# Substitutions in a minibinder against a DUF2147 protein

The target is a DUF2147 domain-containing protein from Gammaproteobacteria.

Target sequence: MKYLISLALTLFPISSFAMVDEYQLEQLIGWTLLESKQIEGYITESGERSDDFEGCDFDMRVFFTDGTTVTCNSYGYQYAFMPKALIFGKSVNYKGKQFTLYKMLVQNQLYDIN

Starting binder: SEERRRRSRESFERLIEFLEENGLGTPEIEATINDLQAAAEEGDPDDVQVPSYLLREEVEGLPISPEQRRELQELLIELYPAIQEALQ

Here is the predicted structure of the unmutated complex.
């Protein structure tokens, strides 16, 4: 019995990593990376609680493992368990008042937050 | 798309009607709504964010009944996703 093992290159599919694309990076021009946090869970506006992350909905609160929270001010869906969140800030002057705007990046999705 | 912009405009109209019918349309709130609508129609997401924040603060401060608050919340839940979709 001849076992000639052909050296066949196994074609493993190259897994696509979820990456922030150039379009999303362009949206962050002029923004400063302030913090990196771990999402612990969320509470919806109706009071439903979960220990994962399913994106943002209006008035949803997102909890981080460091005991802080943010409130969602945009809508978007994704699923992740305890994902990393990158918090960006930008100071703006609006009608003579200074405001700090915040964005949260989770994997490849940006959210407006307060 | 034009349909997404139309839905956004309709959501603004419903909010404006609610405020006017209930005597809640102050000059401050009207100016913020006008700024927000203009920003949404121009399609600049950064110009939307401050007026969006201010509108929420200004309407939160209104001395309204629980039923008015519930109706206002429903209008805002309709409005904000419609703006976001129109920006895409």
């Amino acid at each position: 019995m001849k076992y000639l093992i052909s050296l066949a290159l196994t074609l493993f599919p190259i897994s696509s990593f979820a990456m922030v694309d150039e379009y999303q990076l362009e949206q962050l021009i002029g923004w400063t990376l302030l913090e990196s946090k771990q999402i612990e869970g969320y509470i919806t506006e109706s009071g439903e609680r979960s220990d994962d992350f399913e994106g943002c909905d209006f008035d949803m609160r997102v909890f981080f493992t460091d005991g802080t929270t943010v409130t969602c001010n945009s809508y978007g869906y994704q699923y992740a368990f305890m994902p990393k969140a990158l918090i960006f800030g930008k100071s703006v002057n609006y009608k003579g008042k200074q405001f700090t705007l915040y964005k949260m990046l989770v994997q490849n999705q940006l959210y407006d937050i307060n | 798309s034009e349909e997404r912009r139309r839905r956004s405009r309709e959501s603004f109209e419903r909010l404006i009607e609610f405020l006017e019918e209930n005597g809640l349309g102050t000059p401050e709130i009207e100016a913020t709504i006008n700024d927000l609508q203009a920003a949404a129609e121009e399609g600049d997401p950064d110009d939307v964010q401050v007026p969006s924040y201010l509108l929420r603060e200004e309407v939160e401060g209104l001395p309204i009944s629980p039923e008015q608050r519930r109706e206002l919340q429903e209008l805002l839940i309709e409005l904000y996703p419609a703006i976001q979709e129109a920006l895409q």

All structures and effects on binding described here are computed, and none has been measured.

## Helices 3 and 4 against the target's strands and loops

Trial 1 makes V50G/L76M/Y80G in the starting design, and predicted binding is much weaker. Originally, Val50 in binder helix 3 rests against the target's Tyr94, Phe99 and Leu101, while Leu76 and Tyr80 in helix 4 meet target Phe58. The variant cannot be placed reliably on the target. Glycine probably removes hydrophobic contact and loosens both helices.

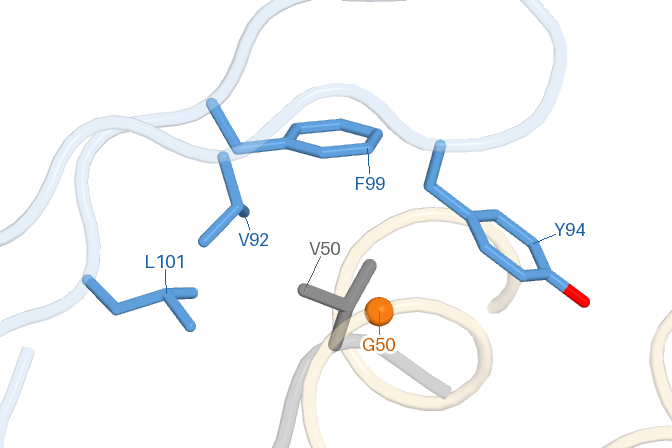
V50G beside target Val92, Tyr94, Phe99 and Leu101, with the old side chain gray, the new one orange and target residues blue. Only one of the repeated predictions is pictured each time, with dashes for its possible hydrogen bonds; only those that persist from model to model count as bonds in the text.

With Q73R/I77V/P81K in trial 2, computed binding goes up, and this variant becomes the current lead. Gln73 only grazed the target, whereas arginine lies against its Glu45 and forms a salt bridge with Asp59. Val77 retains the contact with target Phe58. Lys81, replacing an unengaged proline, pairs with target Asp57 and touches Phe58 and Tyr75. Positive charge seems to suit this acidic patch, and removing proline may steady helix 4.

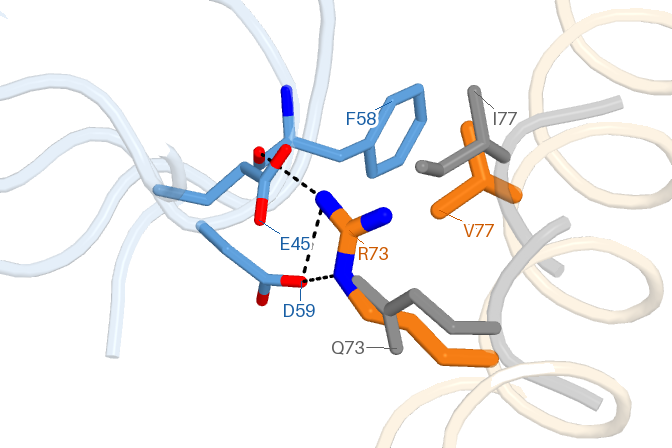
Q73R and I77V with target Glu45, Phe58 and Asp59.

Trial 3, L54E/E85L, sends computed binding sharply down. Glu54 still lies against the target's Tyr94 and Phe99, but puts a charge where leucine offered a nonpolar surface. Leu85 loses the glutamate's hydrogen bond to target Tyr75. Either change could be responsible.

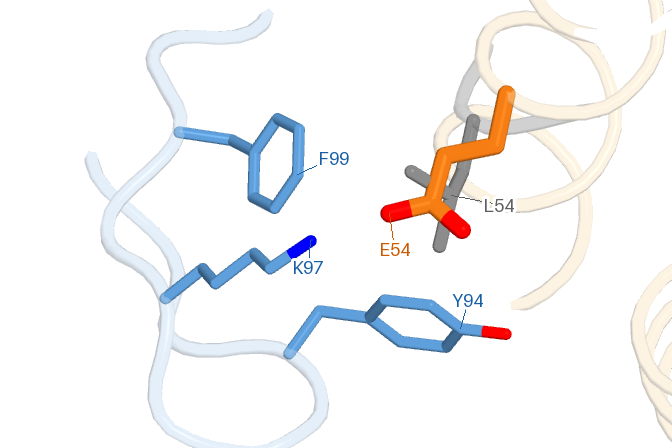
L54E with target Tyr94, Lys97 and Phe99.

In trial 4, D46E/Q49D/R56M/Y80R leaves predicted binding about the same, and the current lead stays. Glu46 gains a salt bridge to target Lys90, and Arg80 takes over the bonds to target Asp59 and Asn73 that binder Arg56 had made. Asp49, however, loses the glutamine's hydrogen bonds and brings a like charge near target Asp112. Gains and losses may cancel.

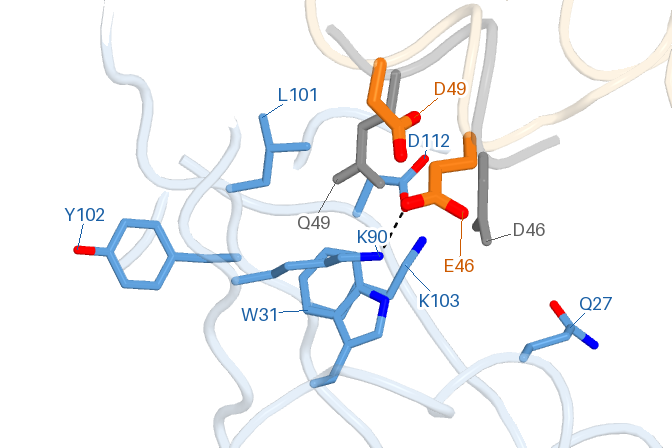
Q49D and D46E near target Trp31, Lys90, Lys103 and Asp112.

## Helix 3 and the target's hydrophobic strands

Trial 5 tests P51M alone. Predicted binding is stronger, and the substitution is carried forward. Both residues touch target Tyr94, so the contacts do not explain the gain. Methionine may fit the ring better or, unlike proline, support the backbone hydrogen bonding of helix 3.

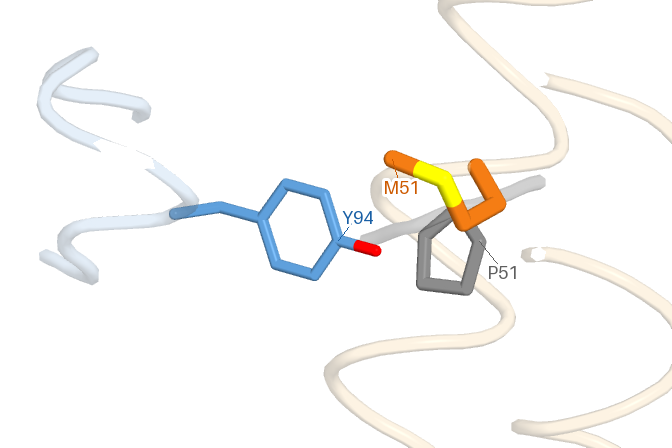
P51M beside target Tyr94.

Computed binding goes down with L54M/Q88H in trial 6. Met54 meets target Phe99 as leucine did, and binder position 88 stays clear of the target with either residue. The contacts offer no clear cause, though branched leucine may fit better than flexible methionine.

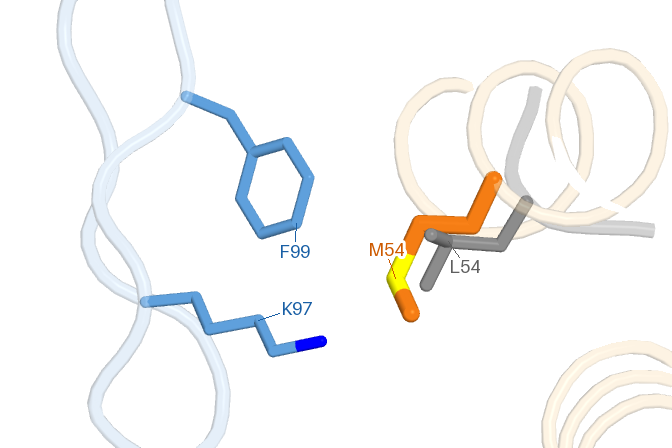
L54M with target Lys97 and Phe99.

Trial 7 introduces V50L/Y53M, and predicted binding is stronger, making this the current lead. Leu50 keeps the valine's partners and also reaches target Val92. Met53 adds target Leu101 to the tyrosine's contact with Phe99. Together they appear to cover the hydrophobic strand surface more fully. Nearby, binder Asp46 gains bonds to target Trp31 and Lys103, while binder Asp35 loses its salt bridge to Lys95.

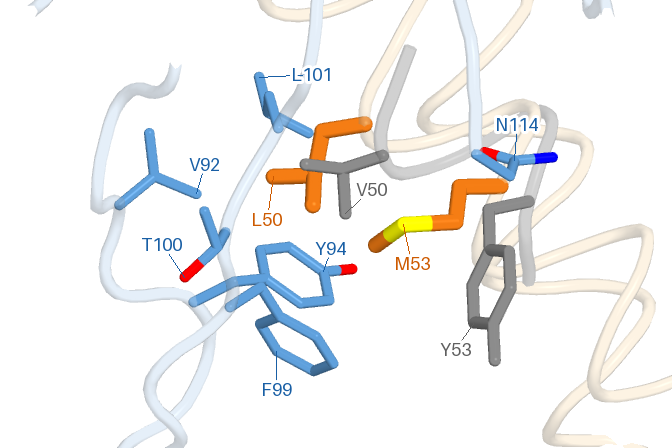
V50L and Y53M against target Val92, Tyr94, Phe99 and Leu101.

For L50K/M53F/R56Q/R73E in trial 8, predicted binding is far weaker. Phe53 preserves the methionine's contacts, but Lys50 carries a charge into the hydrophobic patch and no longer reaches target Leu101. Gln56 and Glu73 both disengage, forfeiting the arginines' salt bridges to target Asp59. Misplaced charge is a plausible cause at both sites.

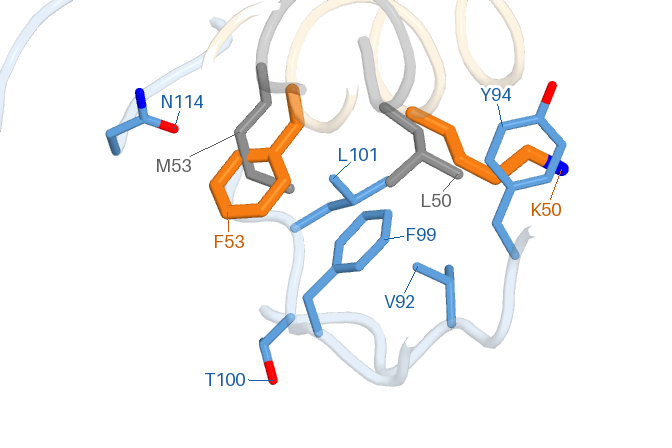
L50K and M53F with target Val92, Tyr94, Phe99 and Leu101.

## Polar contacts around the hydrophobic patches

Trial 9 makes K81E/Q84E in helix 4, and computed binding goes down. Glu81 loses the lysine's pairing with target Asp57 and only brushes Phe58. Glu84 gives up the glutamine's hydrogen bond to the backbone of target Tyr75. Added negative charge probably suits this acidic, aromatic region poorly.

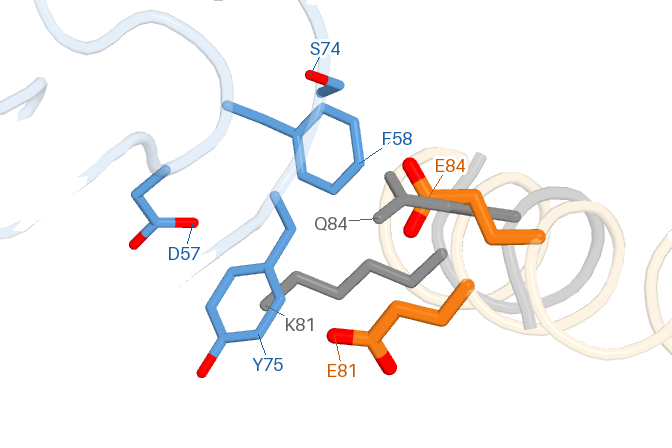
Q84E and K81E near target Asp57, Phe58, Ser74 and Tyr75.

D35M/L50E/Y80Q, in trial 10, gives much weaker predicted binding. Met35 in helix 2 exchanges a hydrogen bond to target Tyr94 for simple contact. Gln80 stays against target Phe58 and bonds to Asn73, which binder Arg56 releases. Glu50 loses target Tyr94 and sits among Val92, Phe99 and Leu101, where shielding a carboxylate from water is likely to be costly.

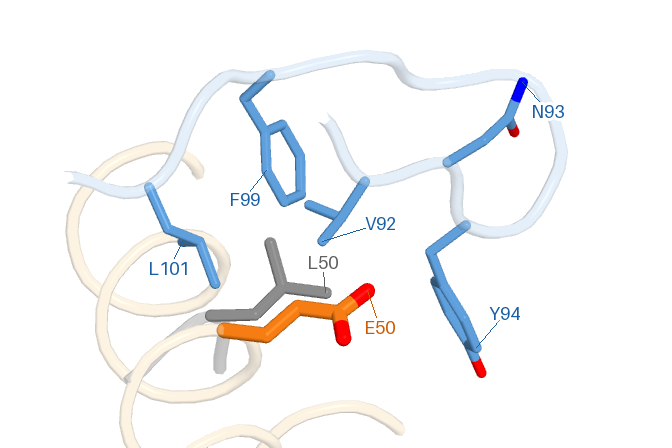
L50E among target Val92, Tyr94, Phe99 and Leu101.

In trial 11, computed binding goes down with D46V/L54F/V77F/Q84A. Val46 touches target Lys90 but cannot reproduce the aspartate's bonds to Trp31, Lys90 and Lys103. Phe54 keeps the leucine's partners, Phe77 shifts from target Phe58 to Tyr75, and Ala84 loses contact with Tyr75. The added aromatic bulk apparently does not repay the lost polar bonds.

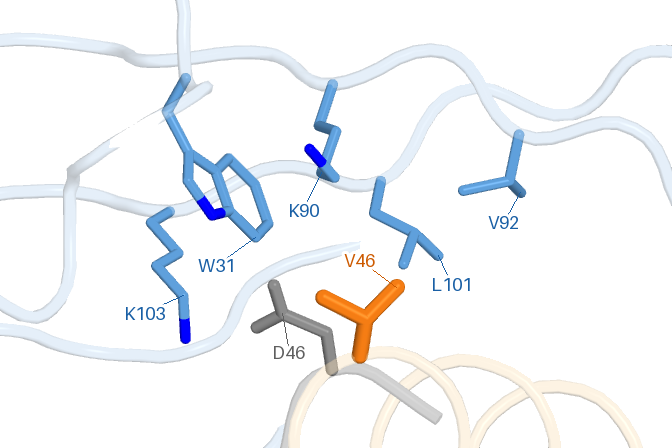
D46V with target Trp31, Lys90 and Lys103.

Trial 12 combines Q49R/M53I/R73K/K81N, and predicted binding is much weaker. Arg49 gains a salt bridge to target Asp112, and Lys73 pairs with Glu45 and Asp59, though without the arginine's bond to the Phe58 backbone. Ile53 largely withdraws from target Phe99 and Leu101, and Asn81 loses Asp57 and Tyr75. Binder Asp46 also parts from target Trp31 and Lys103. These losses seem to outweigh the new charge pairs.

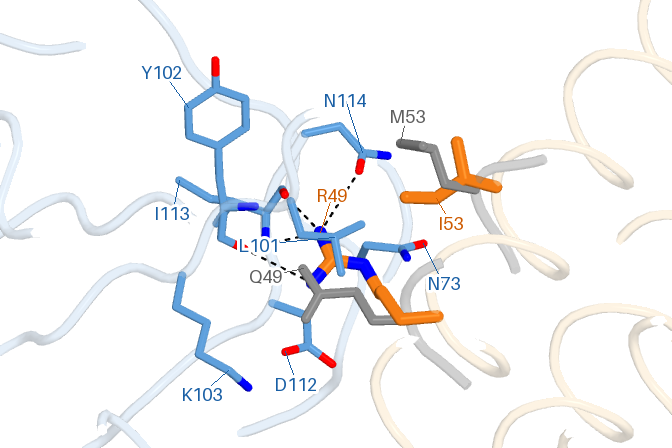
Q49R and M53I near target Leu101, Tyr102, Asp112 and Asn114.

With L50S/R73F/Y80K/Q84N in trial 13, computed binding falls steeply. No dependable binding geometry emerges, so the new contacts are unknown. Serine is probably too small and polar to replace binder Leu50, and phenylalanine cannot pair with target Asp59. The residues that met target Phe58 and Tyr75 from positions 80 and 84 change too, leaving the cause unresolved.

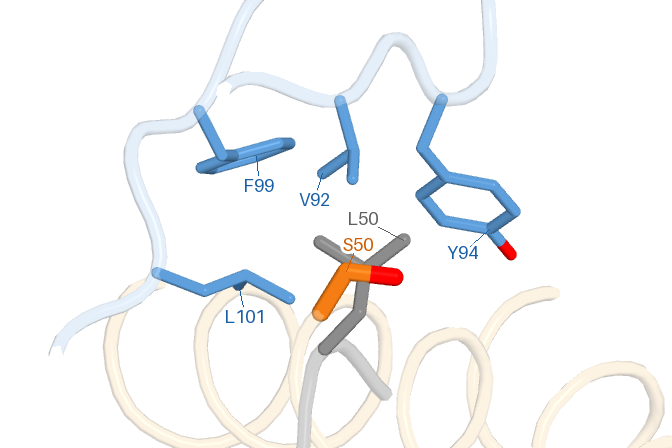
L50S beside target Val92, Tyr94, Phe99 and Leu101.

Predicted binding is far weaker for D35N/L54G/Y80F/Q84L in trial 14. Asn35 loses the hydrogen bond to target Tyr94, and Gly54 leaves Tyr94 and Phe99 almost untouched. Phe80 only skims target Phe58, while Leu84 trades the Tyr75 backbone bond for contact with Phe58 and Asn73. The binder shifts, perhaps because glycine removes support from helix 3.

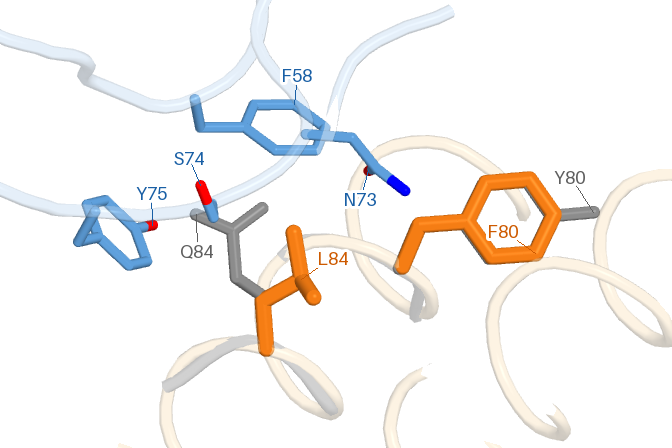
Q84L and Y80F near target Phe58, Asn73 and Tyr75, with the old binder laid onto the new pose.

## Outlying positions and aromatic contacts

Trial 15, V59A, leaves computed binding essentially unchanged and is not carried forward. Neither side chain at this helix 3 position holds a contact with the target, which fits the neutral result.

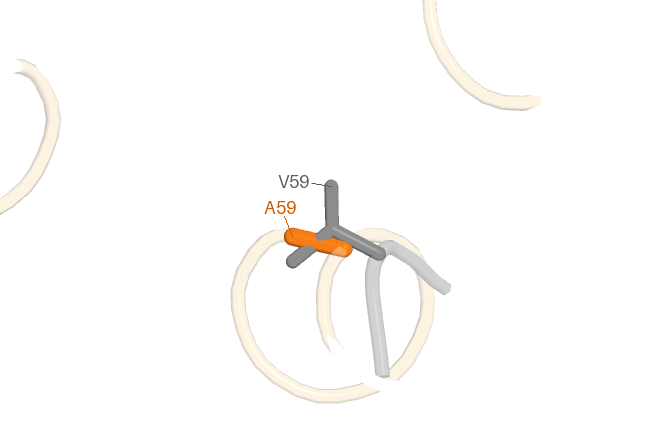
V59A, with no target residue near enough to be drawn.

In trial 16, E20R/E67R/Y80F/K81L makes predicted binding stronger and becomes the current lead. Arg20 in helix 1 and Arg67 in helix 4 stay off the interface, like the glutamates before them, but may favor the target's acidic patch from a distance. Phe80 keeps the contact with target Phe58. Leu81 gives up the Asp57 salt bridge yet still meets Phe58 and Tyr75, suggesting that nonpolar contact can suffice there. No single substitution can be credited.

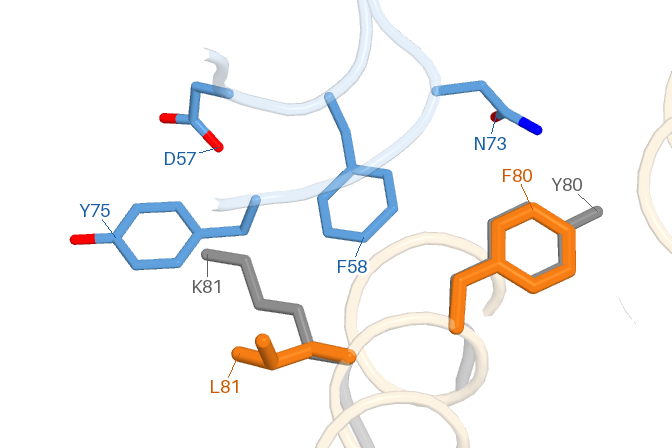
K81L and Y80F with target Asp57, Phe58 and Tyr75.

Trial 17 applies D46F/M51Y/L54Y/F80V, and computed binding goes down markedly. Phe46 touches target Trp31, Lys90, Val92 and Leu101 but sacrifices the aspartate's polar bonds. Tyr51 and Tyr54 remain against target Tyr94, and Val80 meets Phe58 and Tyr75. Meanwhile binder Leu50 loses target Phe99, and binder Arg73 and Leu81 lose their hold on Phe58. The new rings may crowd the interface out of alignment.

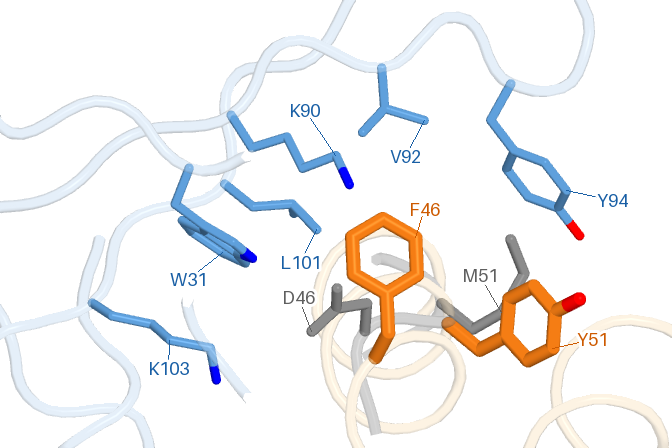
D46F and M51Y near target Trp31, Lys90, Tyr94 and Lys103.

## The complete interface

The best design comes from trial 16 and carries E20R/V50L/P51M/Y53M/E67R/Q73R/I77V/Y80F/P81L. Its predicted binding is far stronger than that of the starting design, and its interface is modelled with confidence.

Final binder: SEERRRRSRESFERLIEFLRENGLGTPEIEATINDLQAAAEEGDPDDVQLMSMLLREEVEGLPISPRQRRELRELLVELFLAIQEALQ

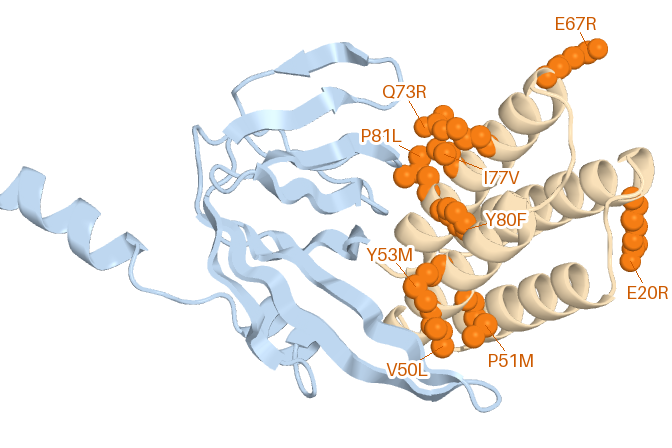
The final complex, with the target pale blue, the binder pale orange and side chains that differ from the start as orange spheres.

On the target's strands, the predictions favor aliphatic side chains over Val92, Tyr94, Phe99 and Leu101: leucine at binder positions 50 and 54, and methionine at 51 and 53. Around them, the favored design places Asp35 against target Tyr94, Asp46 against Trp31, Lys90 and Lys103, and Gln49 against the Tyr102 backbone.

At the target's Phe58 and Tyr75, they favor the binder's nonpolar Val77, Phe80 and Leu81, with Gln84 bonding to the Tyr75 backbone. The target's Glu45 and Asp59 call for positive charge, supplied by binder Arg73 and, at Asp59, Arg56.

The predictions argue against glycine or charge at binder positions 50 and 54, serine at 50, acids at 73, 81 and 84, and hydrophobic replacements for Asp46. Every variant that replaces Leu54 also fares worse. Because these substitutions come in combinations, the overall pattern is firmer than the verdict on any one position.